Nanobody Variants Against a BrnT Family Toxin

The target is a bacterial toxin of the BrnT family: MFDIFADIEGFEWDRGNITKNWEKHRVAYSECEEVFFNEPLIVKEDKEHSTTENRYFILGKTDNDRLLFIVFTLRGKKIRVISARDMSIKERRIYNEKIKKDSEIQK

The starting binder is a nanobody of 120 residues: QVQLVESGGGMVQPGGSLRLSCAASGFTFRNYGMSWVRRAPGKGPEWVSSISYNGNIKLYADSVKGRFTISRDNAKNTLYLQMNSLKPEDTALYYCAKRAPRYKSPPDDWGQGTQVTVSS

Predicted structure:
């Protein structure tokens, strides 16, 4: 798996995205940032919506173990969060199976 | 048990440099984001910098941007903070933390820290 985060220096927040996910899903912009720092992290390119910019989605957890699904794009060396919400039941199952698998491998 | 041991502090003149180290044990270091937090005399804790589990994302407090560099060596379970262009206001006890607390309250599992003193 190549690492799309190799040179990332921060996050891009403006009026267009800074409060949107709080208003819609009660996900603070700070919770969005936390998700990118913690393992396990499942990242996938969203080819169906990549018409003018590459889009990605991520399954990960906040510092307080809240499980989030986040859609984002990369702009220069910054991450721009497009949407963030709690994981669905299916997404939590996928994520929890990766945690169990990694725990069994790591000794 | 989680153990975090900070080292590398000392006394330097303004403009000087120091490199802090944090030796980690008792947990799977490579799975967690790590942070540096400092406590100046008479002040509460102040977040300094955070680094993601694999080192690809690094964030800094505005007060240290351009002067401090966070890094990690997952093979050696060690977190680093390179501090350049040090100022008297950087004087503090520096701690590493397993996760970055967004708030100023110190957790019970912090180590003793390493003292940095910047004075002429």
């Amino acid at each position: 798996m190549f690492d799309i985060f190799a040179d990332i220096e921060g996050f891009e927040w403006d009026r267009g995205n800074i409060t949107k996910n709080w208003e819609k899903h009660r996900v603070a912009y700070s919770e969005c940032e936390e998700v990118f720092f913690n393992e396990p992290l499942i990242v996938k390119e969203d080819k169906e919506h990549s018409t003018t910019e590459n889009r990605y989605f991520i399954l990960g957890k906040t510092d307080n173990d809240r499980l989030l699904f986040i859609v984002f794009t990369l702009r220069g060396k910054k991450i721009r969060v497009i949407s963030a919400r709690d994981m669905s039941i299916k997404e939590r199952r996928i994520y929890n199976e990766k945690i169990k698998k990694d725990s069994e491998i790591q000794k | 048990q989680v153990q975090l041991v900070e080292s590398g502090g000392g006394m330097v003149q303004p403009g000087g440099s120091l490199r802090l180290s944090c030796a980690a044990s008792g947990f799977t270091f490579r799975n967690y984001g790590m942070s540096w937090v400092r406590r100046a005399p008479g002040k509460g804790p102040e977040w300094v910098s955070s680094i993601s589990y694999n080192g690809n994302i690094k964030l800094y407090a505005d007060s240290v941007k351009g002067r401090f560099t966070i890094s990690r060596d997952n093979a050696k379970n060690t977190l680093y903070l390179q501090m350049n262009s040090l100022k008297p206001e950087d004087t503090a006890l520096y701690y590493c933390a397993k996760r970055a607390p967004r708030y100023k309250s110190p957790p019970d599992d912090w180590g003793q820290g390493t003292q940095v003193t910047v004075s002429s």

Numbering runs sequentially along each chain and follows no antibody scheme. All structures and binding effects described here are computed predictions, not measurements.

The target site combines the hydrophobic residues Phe5, Ile8, Phe11, Phe36 and Phe37 with the acidic Glu33, Glu39 and Asp63. Of the nanobody's three binding loops, CDR2 lies against the hydrophobic group, CDR1 hydrogen bonds to the backbone of target Phe37 and Glu39, and CDR3 reaches target Glu33 and Asp63. Every substitution is in the binder, and each variant is built on and compared with the incumbent, the best design so far.

Q: In CDR2, Ile51 grazes target Phe37 and Ser52 rests against it. What does Ile51Val/Ser52Met do?

A: The modelled interface holds about level, and the starting design stays. Val51 still grazes target Phe37, while Met52 lies against both that ring and target Phe5. Binder Asn56 loses its packing with target Ala6, which may cancel whatever the flexible methionine adds.

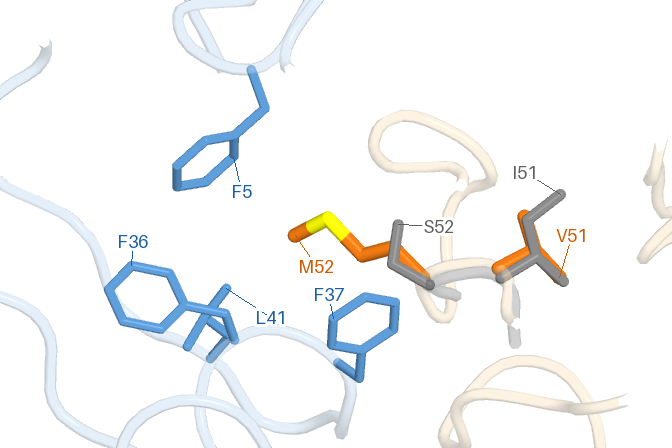
Ile51Val/Ser52Met is shown with old side chains in gray, new ones in orange, and target Phe5, Phe36, Phe37 and Leu41 in blue. These views use one predicted model apiece and draw its polar contacts as dashes; the text follows the consensus of the predictions, so the two can differ.

Q: Also in CDR2, Tyr53 shares a backbone hydrogen bond with target Phe37 and leans on target Glu39, while Leu59 contacts target Phe11 and Phe37. How does Tyr53Arg/Leu59Ile fare?

A: It is far less likely to bind, by the model. No reliable bound arrangement emerges, so there are no new contacts to interpret, and this pair alone cannot show which substitution is responsible.

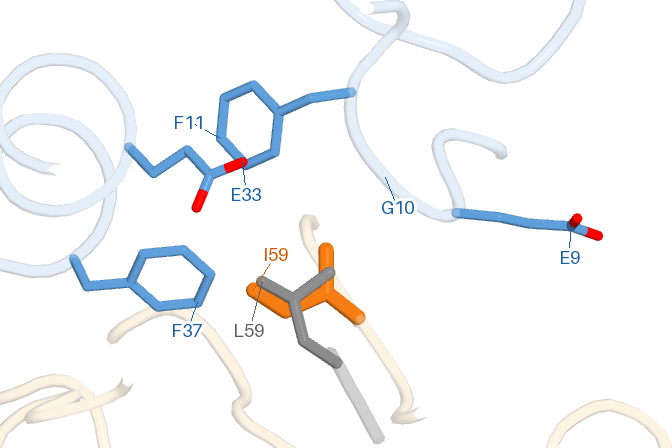
Leu59Ile appears with target Glu9, Gly10, Phe11, Glu33 and Phe37.

Q: Take Ile51, at the fringe of target Phe37, and Tyr53, against target Phe37 and Glu39. What about Ile51Val/Tyr53Asn?

A: Predicted binding is about unchanged, and the incumbent stands. Val51 brushes target Phe37, and Asn53 only skims target Phe37 and Pro40. Binder Asn31 loses its backbone bond to target Glu39, and binder Asn56 its packing with target Ala6. The contacts do not explain why these losses cost so little.

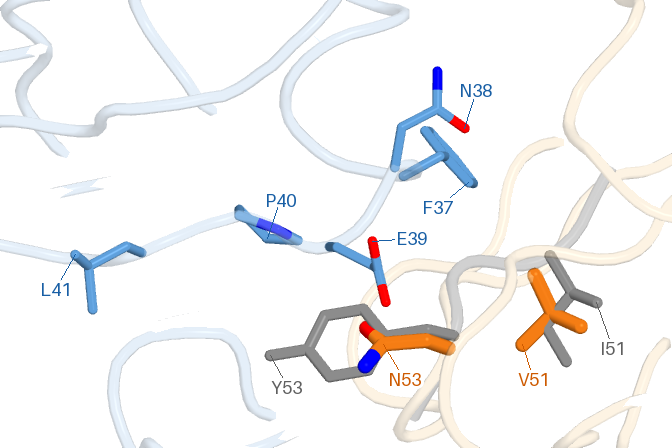
Ile51Val/Tyr53Asn is drawn beside the target stretch from Phe37 to Leu41.

Q: Lys58 in CDR2 makes only glancing contact with target Ile8 and Glu9. What follows from Lys58His?

A: The two designs are about equal by the score, so lysine stays. His58 makes the same faint contacts, although binder Ile57 comes away from target Ile8. Position 58 is probably too peripheral for its charge to count for much.

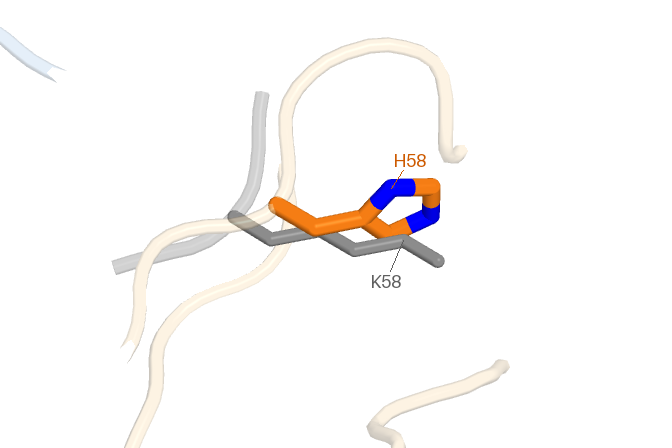
Lys58His is shown with no target residue close enough to draw.

Q: Ile57 in CDR2 sits among target Phe5, Ile8, Phe36 and Phe37. What happens with Ile57Thr?

A: The predicted loss is large, and the binder can no longer be placed with confidence. Threonine branches like isoleucine but is smaller and carries a hydroxyl. It probably covers less of the hydrophobic cluster while bringing a polar group where it has no good partner.

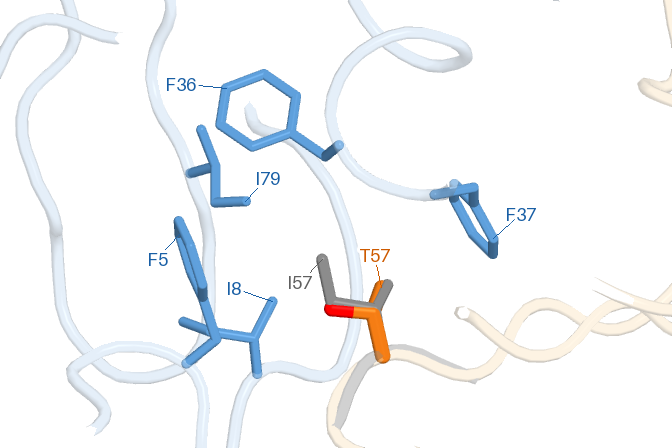
Ile57Thr is laid onto the incumbent's pose among target Phe5, Ile8, Phe36, Phe37 and Ile79.

Q: Arg30 in CDR1 just reaches target Gln106. How does Arg30Ser compare?

A: It is expected to leave affinity about where it is, and is not adopted. Ser30 has no consistent contact with the target, which suggests that the arginine's light touch contributes little in this design.

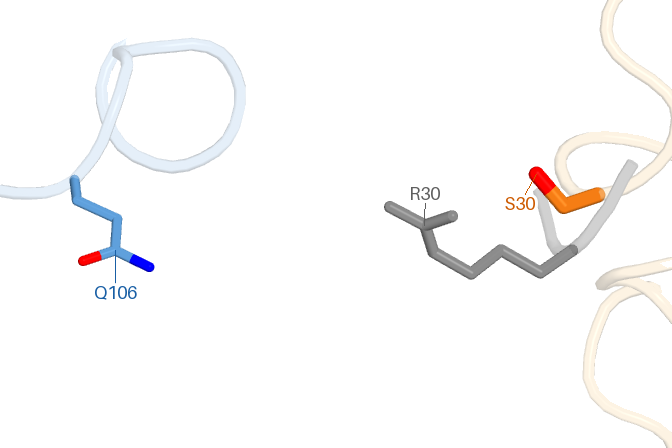
Arg30Ser is shown with target Gln106.

Q: Tyr32 in CDR1 skims target Phe37, and Leu59 lies against target Phe11 and Phe37. What comes of Tyr32Arg/Leu59Arg?

A: The variant is inferior by the score and yields no trustworthy placement. Putting a charge where leucine meets hydrophobic rings is a plausible cause, but the effect of Arg32 cannot be separated from it.

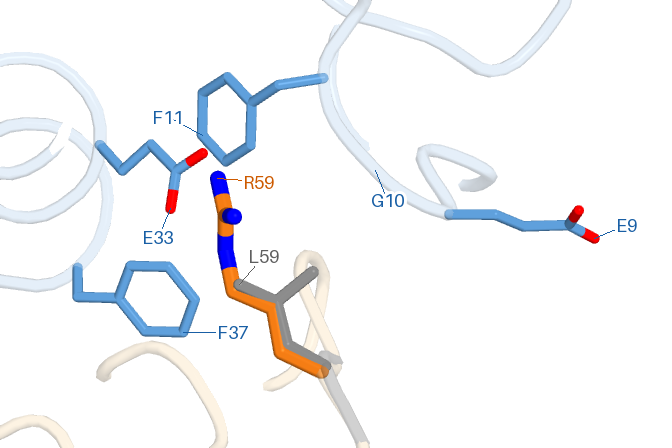
Leu59Arg is laid onto the incumbent's pose near target Glu9, Phe11, Glu33 and Phe37.

Q: Asn56 in CDR2 rests on target Phe5 and Ala6. Arg99 in CDR3 lies against target Asp63 and hydrogen bonds to its backbone. What does Asn56Ala/Arg99Gly do?

A: The modelled interface improves, and this variant becomes the incumbent. Ala56 and Gly99 touch the former partners only lightly, while binder Ala100 gains a backbone hydrogen bond to target Asp63. Glycine may let CDR3 settle differently, and alanine may suit hydrophobic neighbours better than an amide does, but neither is tested alone. Both are carried forward, along with some shifts in the other residues' contacts.

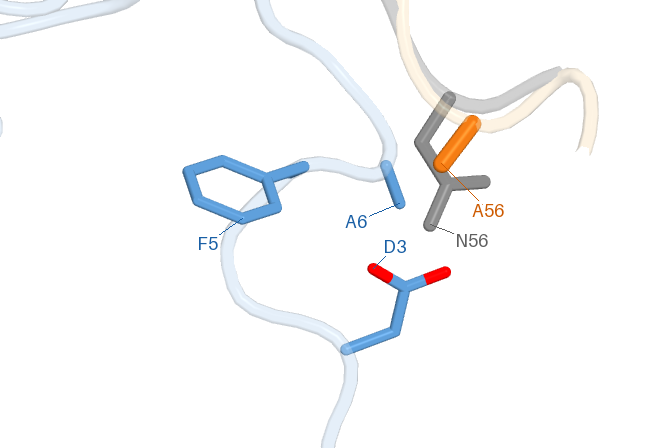
Asn56Ala appears with target Asp3, Phe5 and Ala6.

Q: Ser52 still meets target Phe37, and Leu59 now spans target Glu9, Gly10, Phe11 and Phe37. Where does Ser52Tyr/Leu59His lead?

A: It is expected to reduce affinity sharply, and the model finds no dependable complex. Two rigid rings may crowd the space around target Phe37, though either could be the main problem.

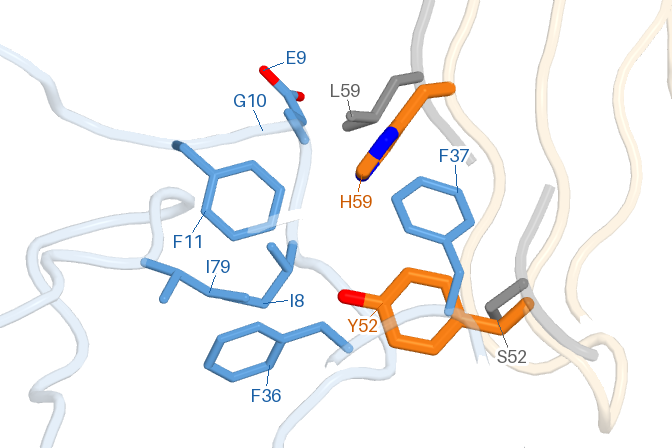
Ser52Tyr/Leu59His is shown with target residues including Ile8, Phe11, Phe36 and Phe37.

Q: Arg102 in CDR3 forms a salt bridge with target Glu33. What if it changes along with Ser52, beside target Phe37, in Ser52Tyr/Arg102Asn?

A: By the model, binding becomes far less likely, with no convincing arrangement. Asparagine cannot form a salt bridge, and Tyr52 is suspect because it also appears in the previous variant. Neither explanation is isolated.

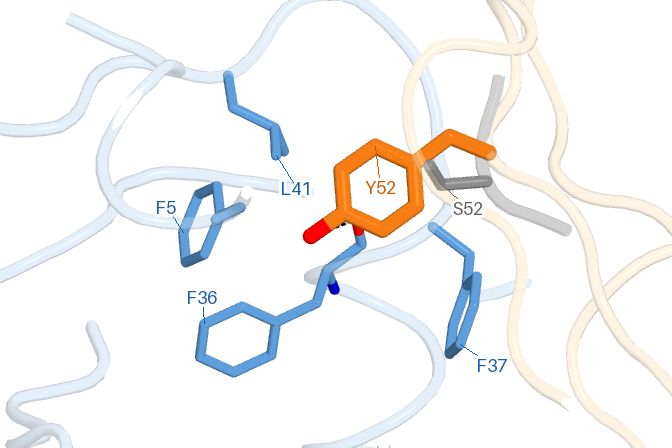
Ser52Tyr is drawn with target Phe5, Phe36, Phe37 and Leu41.

Q: In the incumbent, Ile57 contacts target Phe5, Phe36 and Phe37. What is the effect of Ile57Leu?

A: There is no clear predicted gain or loss, and isoleucine remains. Leu57 keeps those contacts and also reaches target Ile8. The cluster seems to accept different branching when size and hydrophobic character are preserved.

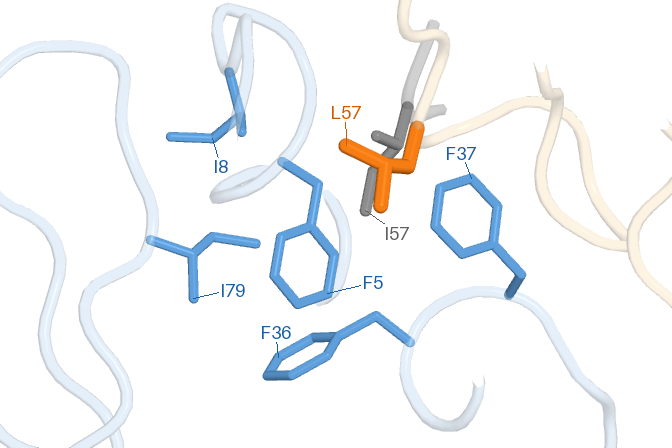
Ile57Leu sits among target Phe5, Ile8, Phe36, Phe37 and Ile79.

Q: Tyr53 now lies along target Phe37, Asn38 and Glu39, keeping its backbone bond to the phenylalanine. How does Tyr53Lys fare?

A: It is far inferior by the score, and its position on the target is uncertain. One might expect lysine to pair with target Glu39, but no benefit appears. Since asparagine is tolerated here in the starting design, the long, charged side chain may matter as well as the loss of the tyrosine ring.

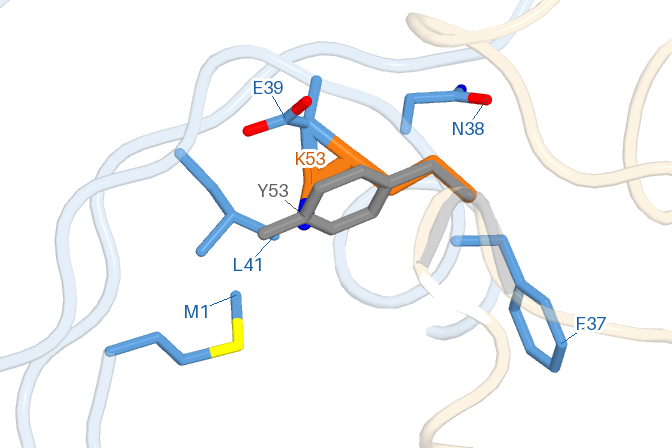
Tyr53Lys appears with target Met1, Phe37, Asn38, Glu39 and Leu41.

Q: Return to Ile57 and its neighbours, target Phe5, Phe36 and Phe37. What about Ile57Val?

A: The modelled interface deteriorates. Val57 holds on to target Phe5 and Phe37 but loses target Phe36. With leucine level and threonine far behind, the likely lesson is that shortening this side chain has a cost and making it polar adds to that cost.

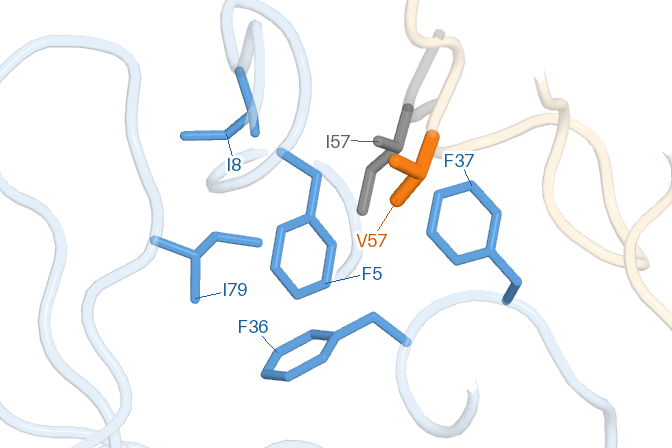
Ile57Val is shown with target Phe5, Ile8, Phe36, Phe37 and Ile79.

Q: Arg30 now hydrogen bonds to target Gln106, and Tyr53 covers target Phe37 through Glu39. What follows from Arg30Ser/Tyr53Met?

A: The result is a predicted loss. Ser30 gives up the hydrogen bond and merely brushes target Glu39. Met53 retains the backbone bond and packing partners of tyrosine and adds target Leu41. The earlier neutral result for Arg30Ser points toward methionine as the cause, but Arg30 has no hydrogen bond to lose in that design.

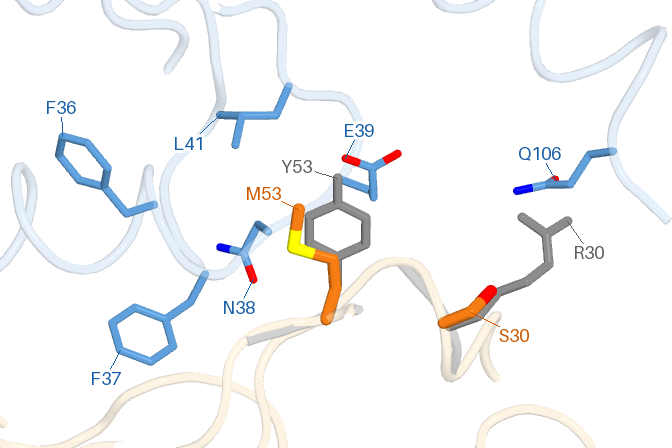
Arg30Ser/Tyr53Met is drawn with target residues including Phe37, Glu39, Leu41 and Gln106.

Q: With Tyr53 against target Phe37, Asn38 and Glu39, what does Tyr53Arg do alone?

A: It is expected to reduce affinity. Arg53 keeps the backbone bond to target Phe37, adds a bond to the backbone of target Asn38, and rests on target Asn38 and Glu39. However, it stops packing against target Phe37 and brings in a charge that finds no salt bridge, which together may explain the result. The larger predicted loss with Tyr53Arg/Leu59Ile hints that Ile59 does harm too, although the incumbents differ.

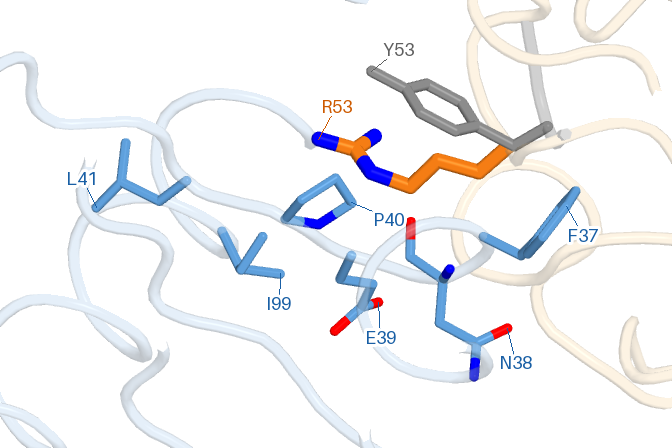
Tyr53Arg appears beside target Phe37 through Leu41 and target Ile99.

Q: Leu59 lies across target Glu9, Gly10, Phe11 and Phe37, and Arg102 pairs its charge with target Glu33. What comes of Leu59Tyr/Arg102Asn?

A: A large predicted loss follows, and the model cannot settle on a bound arrangement. Tyrosine may be too bulky for the space leucine fills, and asparagine cannot keep the salt bridge. Both variants with Asn102 fall far behind, but each also puts a tyrosine beside target Phe37, so the cause stays open.

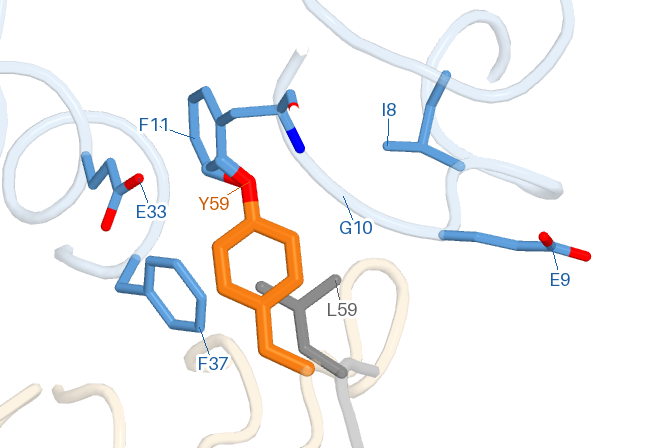
Leu59Tyr is shown with target residues including Glu9, Phe11, Glu33 and Phe37.

Q: Gly33 in CDR1 hydrogen bonds through its backbone to target Phe37 and Asn38, while Ile57 meets target Phe5, Phe36 and Phe37. How does Gly33Met/Ile57Leu compare?

A: The modelled interface deteriorates severely. Met33 lies against target Phe37 without the backbone bonds, Leu57 trades target Phe5 for target Ile8, and binder Ser50 loses its packing with target Phe37. Since Ile57Leu alone is neutral, methionine is the likely cause, probably because its side chain blocks the close backbone approach that glycine allows.

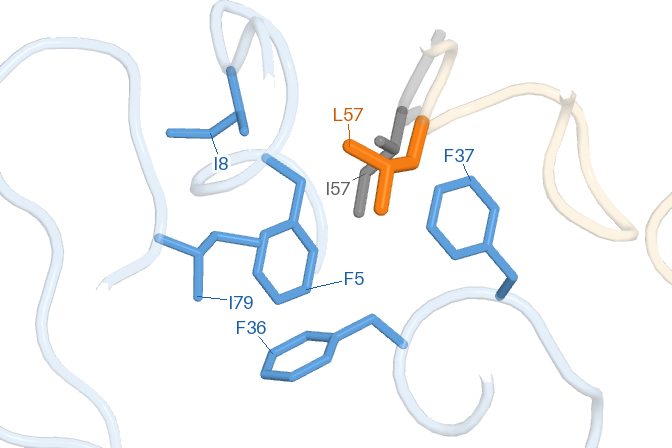
Ile57Leu is drawn with target Phe5, Ile8, Phe36, Phe37 and Ile79.

Q: Pro101 in CDR3 has no lasting contact with the target, whereas Tyr53 runs along target Phe37, Asn38 and Glu39. What happens with Tyr53Arg/Pro101Trp?

A: This variant is less likely to bind, by the model. Arg53 keeps the backbone bond to target Phe37 but rests only on target Glu39, to which binder Asn31 gains a hydrogen bond. Trp101 finds no regular partner on the target. The outcome resembles that of Tyr53Arg alone, suggesting that arginine accounts for the loss and tryptophan does little to offset it.

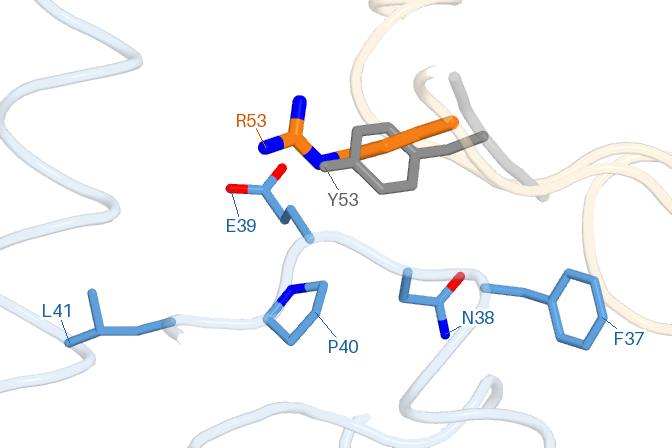
Tyr53Arg is shown with target Phe37, Asn38, Glu39, Pro40 and Leu41.

Q: Ala100 in CDR3 hydrogen bonds through its backbone to target Asp63. What does Ala100His do?

A: It is expected to enhance affinity, and the variant becomes the incumbent. His100 keeps the backbone bond, hydrogen bonds to target Glu33, and lies against target Glu33 and Phe37. Histidine probably suits this spot because its ring offers both a polar nitrogen to the acid and a flat surface to the phenylalanine.

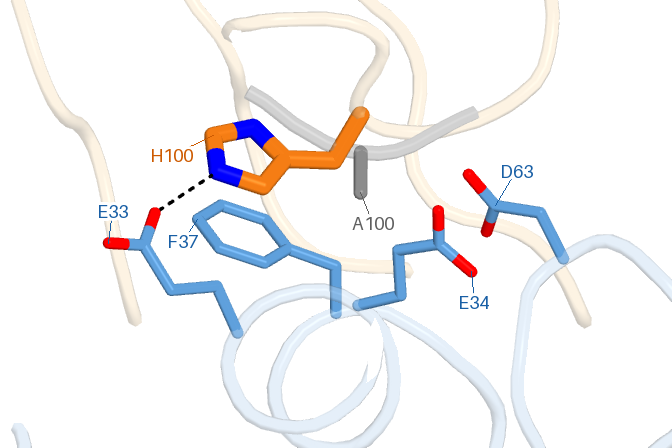
Ala100His appears with target Glu33, Glu34, Phe37 and Asp63.

The best design overall carries Asn56Ala/Arg99Gly/Ala100His: QVQLVESGGGMVQPGGSLRLSCAASGFTFRNYGMSWVRRAPGKGPEWVSSISYNGAIKLYADSVKGRFTISRDNAKNTLYLQMNSLKPEDTALYYCAKGHPRYKSPPDDWGQGTQVTVSS

It is far superior to the start by the score, and its interface is predicted with moderate confidence. In CDR3, binder Tyr103 rests on target Tyr29, Ser30 and Glu33 and hydrogen bonds to that glutamate, while binder Lys104 forms a salt bridge with target Glu34. The salt bridge from binder Arg102 is no longer among the contacts.

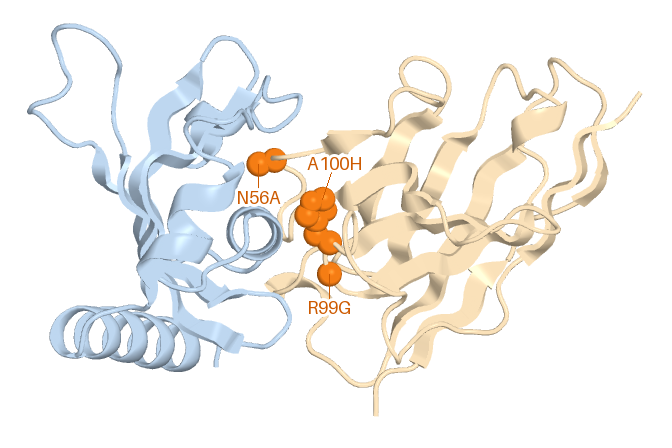
The whole final complex is shown with the target in pale blue, the binder in pale orange, and the side chains changed by Asn56Ala/Arg99Gly/Ala100His as orange spheres.

The predictions favor a binder that surrounds target Phe37, using positions 33, 50, 52, 53, 57, 59 and 100. Glycine at 33 appears to allow the backbone bonds that methionine disrupts. Position 57 does best with a hydrophobic side chain the size of isoleucine or leucine, rather than valine or threonine. Leucine at 59 is worth keeping, since every variant that replaces it falls behind, though always with a second substitution. Serine serves at 50 and 52; the latter tolerates methionine, but tyrosine there is suspect. At 53, tyrosine is unsurpassed and asparagine is tolerated in the starting design, while lysine, arginine and possibly methionine are best avoided.

Toward the acidic side of the site, the predictions favor histidine at 100, bridging target Glu33 and Phe37, with binder Tyr103 and Lys104 engaging target Glu33 and Glu34. Small residues at 56 and 99 are favored as a pair. A nearby acid alone is a poor reason to add a positive charge, especially where the binder's side chain already lies against target Phe37.